Engineer: The target is a PPC domain-containing protein from Spiroplasma: MEIKERSNRILLIMNSGENIKAILNDVVFQYGIIEATIYGFGYCKEIEWGTLEKEDPIFYKKNFLKKTAIISSFNGSITDRNIHVHMSGIGTNNFIFSGHFISAISGENFSVTLDILKTE

The starting binder is a nanobody, numbered sequentially along its chain: QVQLQESGGGSVQPGGSLTLSCAASGYTEGIAVMGWFRQAPGKENEGVAAIRTGDGRTTYADSVKGRFTISRDNAKDTVYLRMNSLKPEDTAIYYCASDGDDFLGFSNFAYWGQGTQVTVSS

Computed backbone of the complex, before any changes:
């Protein structure tokens, strides 16, 4: 993984085969990130996500894909040091998916930008 | 790798109280959320209450807000569900469950206990 820092922004350029959730958790810890916006895209080799199944109370169904997919959006935030990301992607045979990001293994050209909201 | 064991179920009259407990064992470092689900006869399983182990924040189903309290002990391996003002509609098998995803909410959690019966009737 390559890390590029510019003022309040960190660009993470991942190698293929890395654990995206673990990297994000490690970066939050290492940089002491309390609040940030998250934006990313690229390929993944496998991904787990939640889709809304019930609304009272809210219940999401976990889904898993162990195949290469294009992650078209990877949007979220860090609040009170907690990572919360939603994503969308496209797998083979035009399989479109989106929801609450749980975990993934990076594929080709996966990158994430953290735009940190610094406190004084 | 996580084992969950519930206790504290039983029969009470309407308006009564019960406390359920759930002891976790095995690979407990992987637990990010613990909670309670229930299944009444002829109904689907539903989320009741959950607690995030990292920060202690909680969430509740609307049907139990103000009556039920989920808590966790200092050892992080046991959670409790204190149930007050019990109604006949609370009659169900209550399941402890845990998950490795740290989003505070309900989902198809990875590990489940065997369940404990709670019966509320006069």
């Amino acid at each position: 993984m390559e890390i590029k820092e510019r003022s309040n922004r960190i660009l993470l350029i991942m190698n293929s085969g890395e654990n995206i959730k673990a990297i994000l958790n490690d970066v939050v810890f290492q940089y002491g990130i309390i609040e940030a916006t998250i934006y990313g895209f690229g390929y993944c080799k496998e991904i787990e996500w939640g889709t809304l199944e019930k609304e009272d109370p809210i219940f999401y169904k976990k889904n898993f894909l162990k195949k290469t997919a294009i992650i078209s959006s990877f949007n979220g935030s860090i609040t009170d040091r907690n990572i919360h990301v939603h994503m969308s992607g496209i797998g083979t045979n035009n399989f479109i998916f989106s929801g609450h990001f749980i975990s993934a293994i990076s594929g080709e050209n996966f990158s994430v930008t953290l735009d940190i909201l610094k406190t004084e | 790798q996580v084992q969950l064991q519930e206790s504290g179920g039983g029969s009470v009259q309407p308006g009564g109280s019960l406390t359920l407990s759930c002891a976790a064992s095995g690979y407990t470092e992987g637990i990010a959320v613990m909670g309670w689900f229930r299944q009444a006869p002829g109904k689907e399983n539903e989320g009741v209450a959950a607690i995030r182990t990292g920060d202690g924040r909680t969430t509740y189903a609307d049907s139990v807000k103000g009556r039920f309290t989920i808590s966790r002990d200092n050892a992080k391996d046991t959670v409790y569900l204190r149930m007050n003002s019990l109604k006949p509609e609370d009659t169900a098998i209550y399941y402890c469950a845990s998950d490795g995803d740290d989003f505070l909410g309900f989902s198809n959690f990875a590990y489940w206990g065997q369940g404990t019966q709670v019966t509320v009737s006069s």

Where does it sit?

Analyst: Mainly against the target's strands, around Phe59, Tyr60, Lys62 and His100, reaching loop residues Pro57 and Asp80 and helix residue Lys21. All structures and binding effects here are computed and have yet to be tested experimentally. Each variant is compared with the best design so far, the template.

Engineer: Take binder Arg52 to His in CDR2, with Asp101 to Ser and Asn108 to Trp in CDR3. Favourable or unfavourable?

Analyst: On the target, Arg52 grazes Asn82, Asp101 touches Lys21, Tyr60, His100 and Ile102, and Asn108 hydrogen-bonds to Lys62's backbone. The prediction is strongly unfavourable. No reliable complex emerges, perhaps because Ser cannot replace Asp101's salt bridge to Lys21.

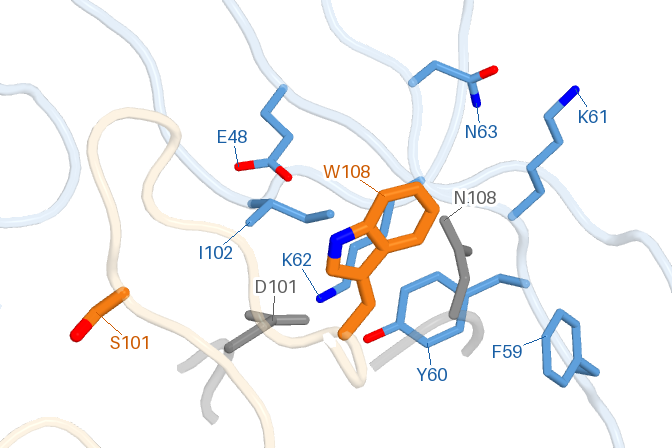
Asn108 to Trp and Asp101 to Ser near target Tyr60, Lys62 and Ile102, overlaid on the template's pose, with old side chains gray, new ones orange and target residues blue. In every panel, a dashed line is a polar contact in that particular model; the text counts only contacts that most of the models share.

Engineer: Could Ser107 to Thr with Asn108 to Gly boost binding?

Analyst: These CDR3 neighbours rest against target Tyr60 and Lys62, respectively. No, predicted binding drops sharply. The binder finds no convincing placement; Gly may leave the loop too flexible.

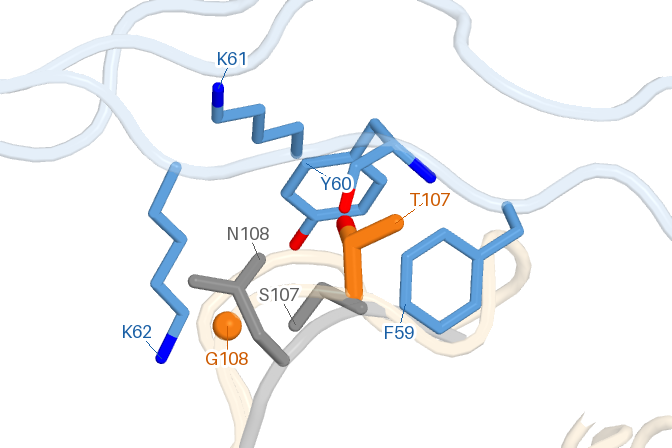
Asn108 to Gly and Ser107 to Thr, overlaid near target Tyr60 and Lys62.

Engineer: Can I order Asp99 to Ser with Ser107 to Gly without losing binding?

Analyst: In CDR3, Asp99 forms a salt bridge with target Lys62, and Ser107 meets target Tyr60. No, binding is expected to fall steeply. The docking becomes uncertain, plausibly from losing a charge pair while loosening the loop.

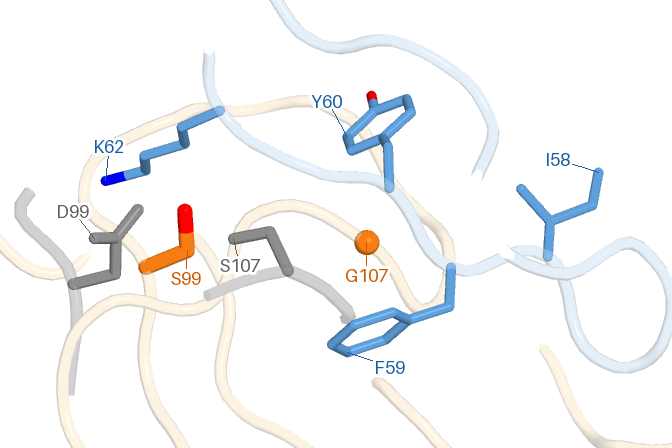
Ser107 to Gly and Asp99 to Ser beside target Tyr60 and Lys62.

Engineer: Classify Asp55 to Thr with Phe106 to Asn.

Analyst: CDR2's Asp55 lies near the like-charged target Asp80. CDR3's Phe106 packs against target Pro57 and Phe59 and pairs backbones with Tyr60. Strongly affinity-reducing, by prediction. No dependable pose results, and small, polar Asn probably covers those rings poorly.

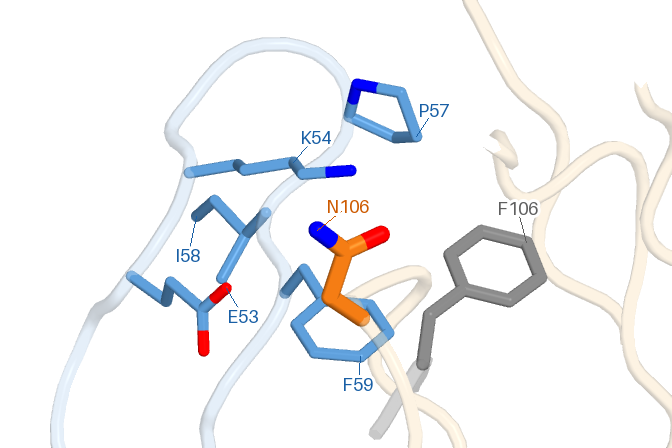
Phe106 to Asn, overlaid near target Pro57 and Phe59.

Engineer: Is Gly105 to Ala with Asn108 to Asp favourable?

Analyst: CDR3's Gly105 has no lasting contact, while Asn108 bonds to target Lys62's backbone. Favourable, in the model. Ala105 now touches target Ile58 and Tyr60, and Asp108 meets Phe59 while keeping a backbone hydrogen bond with Lys62. The methyl may fill a gap, and the acid may suit the nearby lysine. Both enter the template.

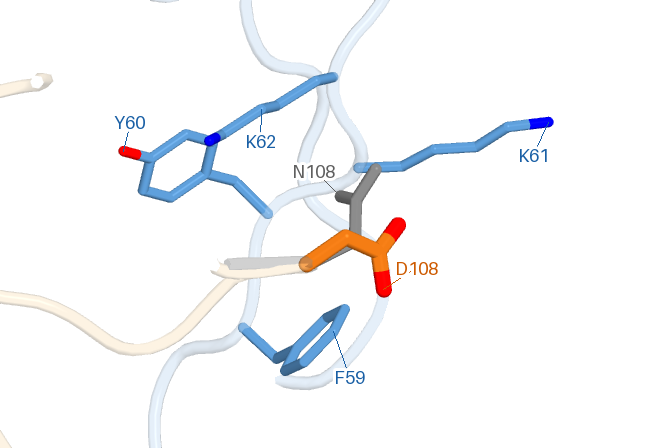
Asn108 to Asp beside target Phe59 and Lys62.

Engineer: Could Asp55 to Asn, Phe106 to Trp and Ser107 to Thr strengthen binding?

Analyst: Asp55 here hydrogen-bonds to target Asn82, Phe106 lies along target residues Pro57 to Tyr60, and Ser107 touches Tyr60. No, predicted binding is much weaker. There is no trustworthy pose, and the contacts don't explain why.

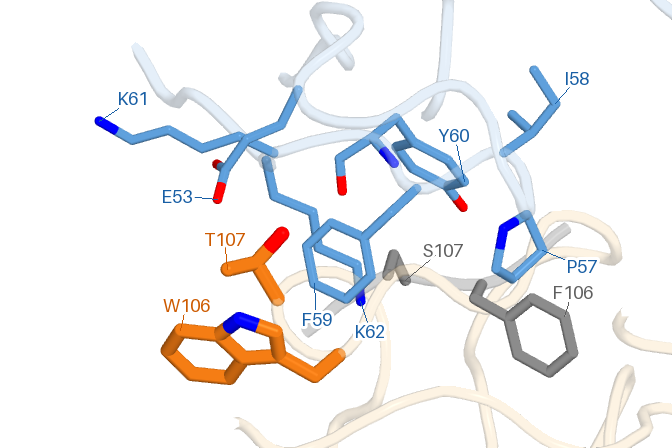
Phe106 to Trp and Ser107 to Thr, overlaid near target Pro57, Phe59 and Tyr60.

Engineer: Is Ala105 to Val with Phe106 to Leu safe to order?

Analyst: Ala105 contacts target Ile58 and Tyr60, and Phe106 covers Pro57 and Phe59. No, a large loss is predicted. The complex is unresolved; Val may crowd the loop, or Leu may lack the flat face those rings suit.

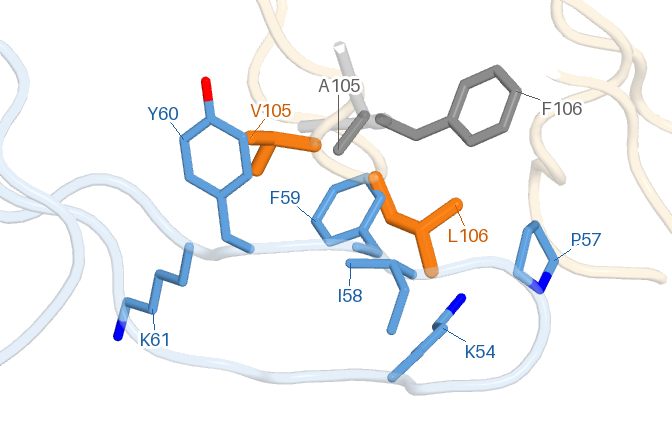
Phe106 to Leu and Ala105 to Val, overlaid near target Ile58, Phe59 and Tyr60.

Engineer: How would you class Phe103 to Leu with Ser107 to Asp?

Analyst: CDR3's Phe103 nestles among target Tyr60, His84 and His100, and Ser107 also meets Tyr60. Markedly affinity-reducing, as computed. No firm pose appears, perhaps because ring packing is lost or a charge is pressed against the tyrosine.

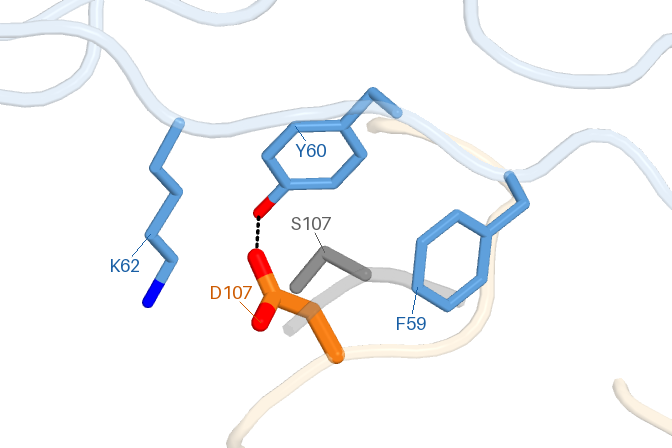
Ser107 to Asp beside target Phe59, Tyr60 and Lys62.

Engineer: Is Phe103 to Ser with Phe106 to Val favourable or not?

Analyst: Phe103 sits against target Tyr60 and the histidines, Phe106 against Pro57 and Phe59. Very unfavourable, the model says. The binder has no settled position, and removing both rings probably strips away much of its nonpolar contact.

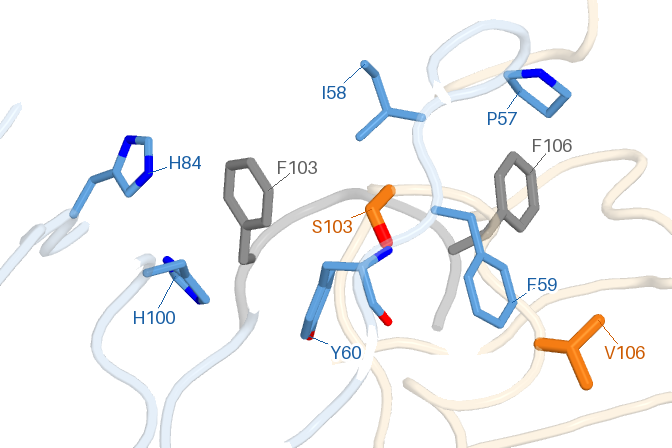
Phe106 to Val and Phe103 to Ser, overlaid near target Phe59, Tyr60 and His84.

Engineer: Might Arg52 to Gly, Asp101 to Gly and Asp108 to Lys boost binding?

Analyst: On the target, Arg52 touches Asn82, Asp101 engages Lys21, His100 and Ile102, and Asp108 meets Phe59 and Lys62. No, binding likely falls a long way. No credible complex forms. Trading two acids for Gly and Lys plausibly suits this lysine-bearing surface badly.

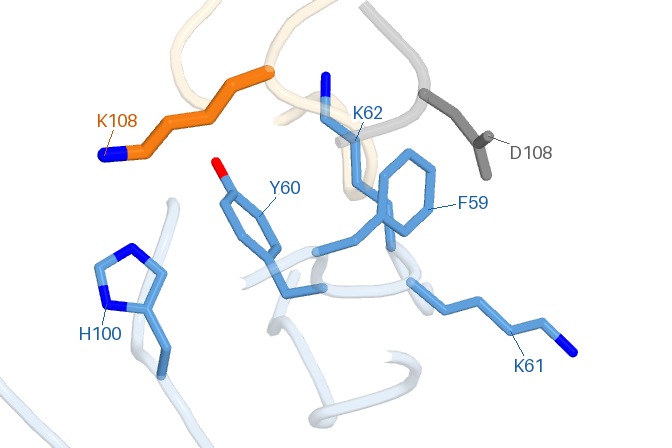
Asp108 to Lys, overlaid near target Phe59 and Lys62.

Engineer: Can I order Phe103 to Trp, Phe106 to Trp and Ser107 to Thr without worry?

Analyst: Phe103 contacts target Tyr60, His84 and His100; Phe106, target Pro57 to Tyr60; and Ser107, Tyr60. Yes, predicted binding improves. Trp103 lies against target Tyr60 and His100, Trp106 keeps Phe59 and the Tyr60 backbone pairing, and Thr107 reaches Lys62. Elsewhere, binder Asp101 loses its Lys21 salt bridge, and framework residues Ala61 and Asp62 leave target Pro57 and the like-charged Asp56.

Broader rings may fit better, though the contacts don't establish that. Trp106 and Thr107 fared badly alongside Asn55, so context seems to matter. All three changes join the template.

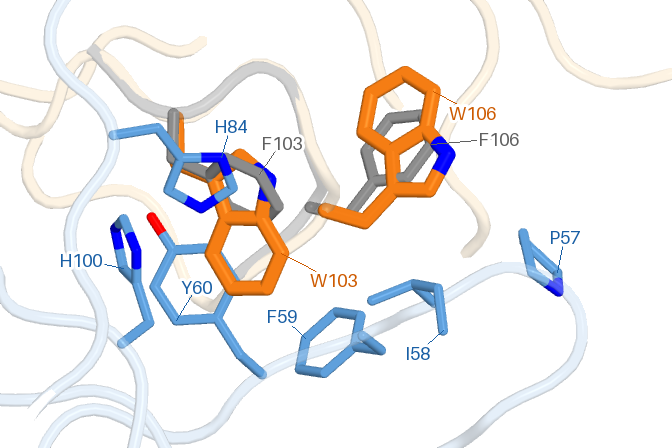
Phe103 to Trp and Phe106 to Trp beside target Phe59, Tyr60 and His100.

Engineer: Classify Arg52 to Phe with Arg57 to Lys.

Analyst: In CDR2, Arg52 brushes target Asn82, and Arg57 forms a salt bridge with target Asp80. Predicted to be severely affinity-reducing. The placement becomes unreliable. Lys keeps the charge, so arginine's reach may matter, or Phe may suit this polar patch poorly.

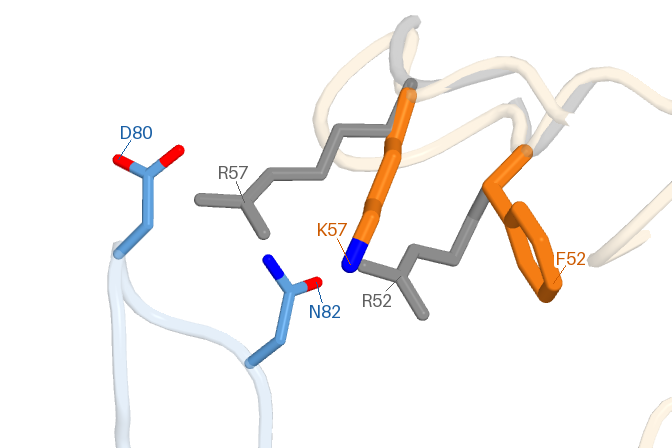
Arg57 to Lys and Arg52 to Phe, overlaid near target Asp80 and Asn82.

Engineer: Is Gly100 to His with Ala110 to Asp favourable?

Analyst: Neither CDR3 residue holds a consistent target contact. The prediction is favourable. Binder His100 hydrogen-bonds to target Glu48, and Asp110 forms a salt bridge with target Lys62. That lysine also regains a backbone hydrogen bond with binder Asp108, but loses Thr107. Giving idle positions complementary polar partners probably helps, and both changes go into the template.

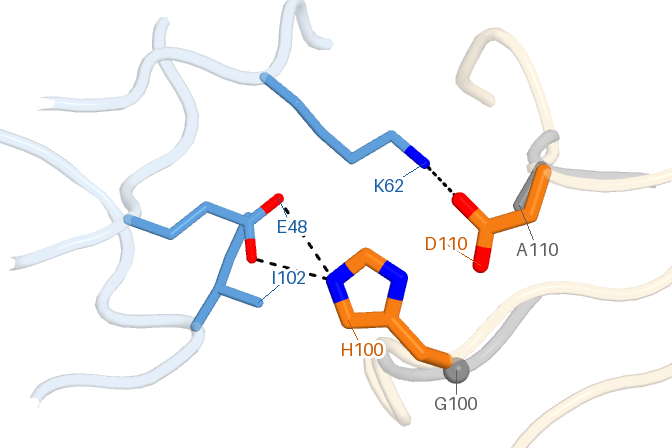
Gly100 to His and Ala110 to Asp beside target Glu48 and Lys62.

Engineer: Could Asp99 to Ser with Trp106 to Tyr boost binding?

Analyst: Asp99 pairs with target Lys62, while Trp106 touches target Pro57, Phe59 and Tyr60's backbone. No, modelled binding is far weaker. Tyr106 keeps those contacts, but Ser99 offers Lys62 only a hydrogen bond, the pose moves, and binder Asp108 loses its bond to that lysine. Both variants with Ser99 fare badly, which suggests the charge matters without isolating it.

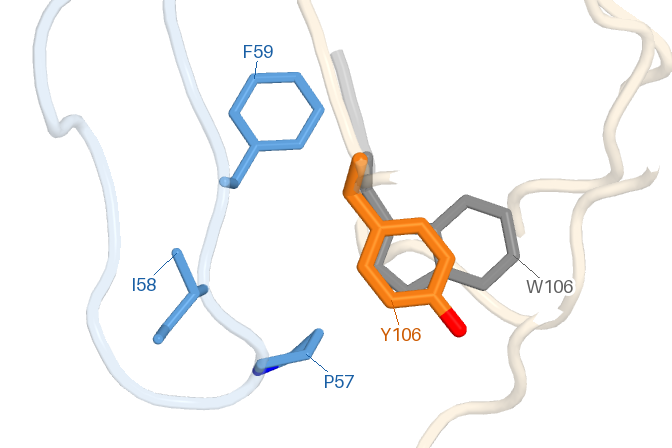
Trp106 to Tyr beside target Pro57, Ile58 and Phe59.

Engineer: Can I order Glu29 to Ser with Asp55 to Asn and keep binding?

Analyst: CDR1's Glu29 has no regular target partner; Asp55 bonds to target Asn82, near Asp80. Yes, predicted binding holds about steady. Ser29 stays uninvolved, Asn55 bonds to Asp80's backbone, and binder His100 and Thr107 gain contact with target Lys62. Swapping one hydrogen bond for another may be an even trade, with the charge repulsion costing little. The template stays.

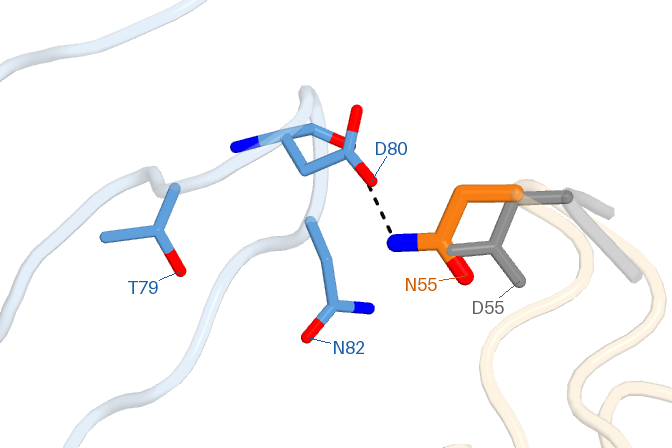
Asp55 to Asn beside target Asp80 and Asn82.

Engineer: How do you class Trp103 to Val with Asp110 to Glu?

Analyst: Trp103 spans target Ile58, Tyr60, His84 and His100, and Asp110 pairs with target Lys62. Affinity-reducing, by prediction. Val103 retains only Tyr60 and His100, and Glu110 merely grazes Lys62, although Thr107 now touches it. Reduced packing and the lost salt bridge could each contribute.

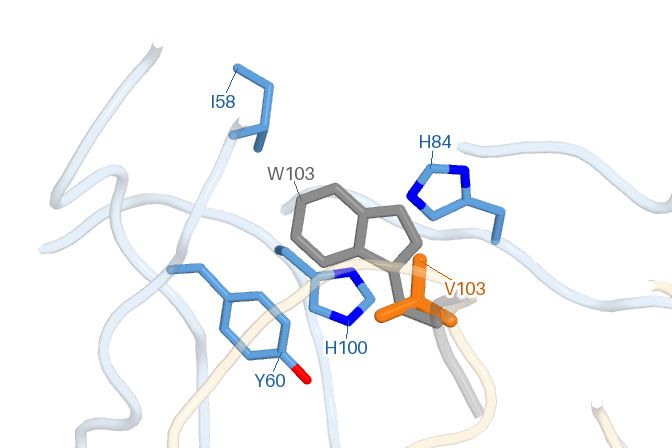
Trp103 to Val beside target Ile58, Tyr60, His84 and His100.

Engineer: Which design comes out best?

Analyst: The template carrying His100, Trp103, Ala105, Trp106, Thr107, Asp108 and Asp110, all in CDR3. It is predicted to bind far better than the start, with a confidently modelled interface: QVQLQESGGGSVQPGGSLTLSCAASGYTEGIAVMGWFRQAPGKENEGVAAIRTGDGRTTYADSVKGRFTISRDNAKDTVYLRMNSLKPEDTAIYYCASDHDDWLAWTDFDYWGQGTQVTVSS

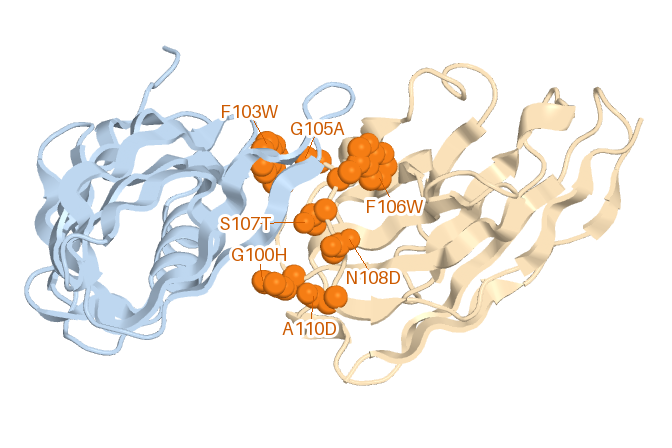
The final complex, with the target pale blue, the binder pale orange and the changed side chains as orange spheres.

Engineer: What does this target want from a binder?

Analyst: The predictions favour large aromatics at binder 103 and 106, covering the target's Pro57 to Tyr60 stretch plus His84 and His100, with Ala105 and Thr107 against Tyr60. Around target Lys62 they favour Asp99 and Asp110 for salt bridges and Asp108 with its backbone bond. Binder His100 serves target Glu48, Asp101 bonds to target Tyr60 and His100, and Asp102, Arg57 and framework Glu44 pair with target Lys21, Asp80 and Lys54, respectively.

They disfavour variants that shrink the aromatics, remove the acids at 99 or 101, put Gly at 107 or 108, or replace the CDR2 arginines. Since every variant combines changes, these preferences are inferences about single positions, and their effects may depend on the rest of the binder.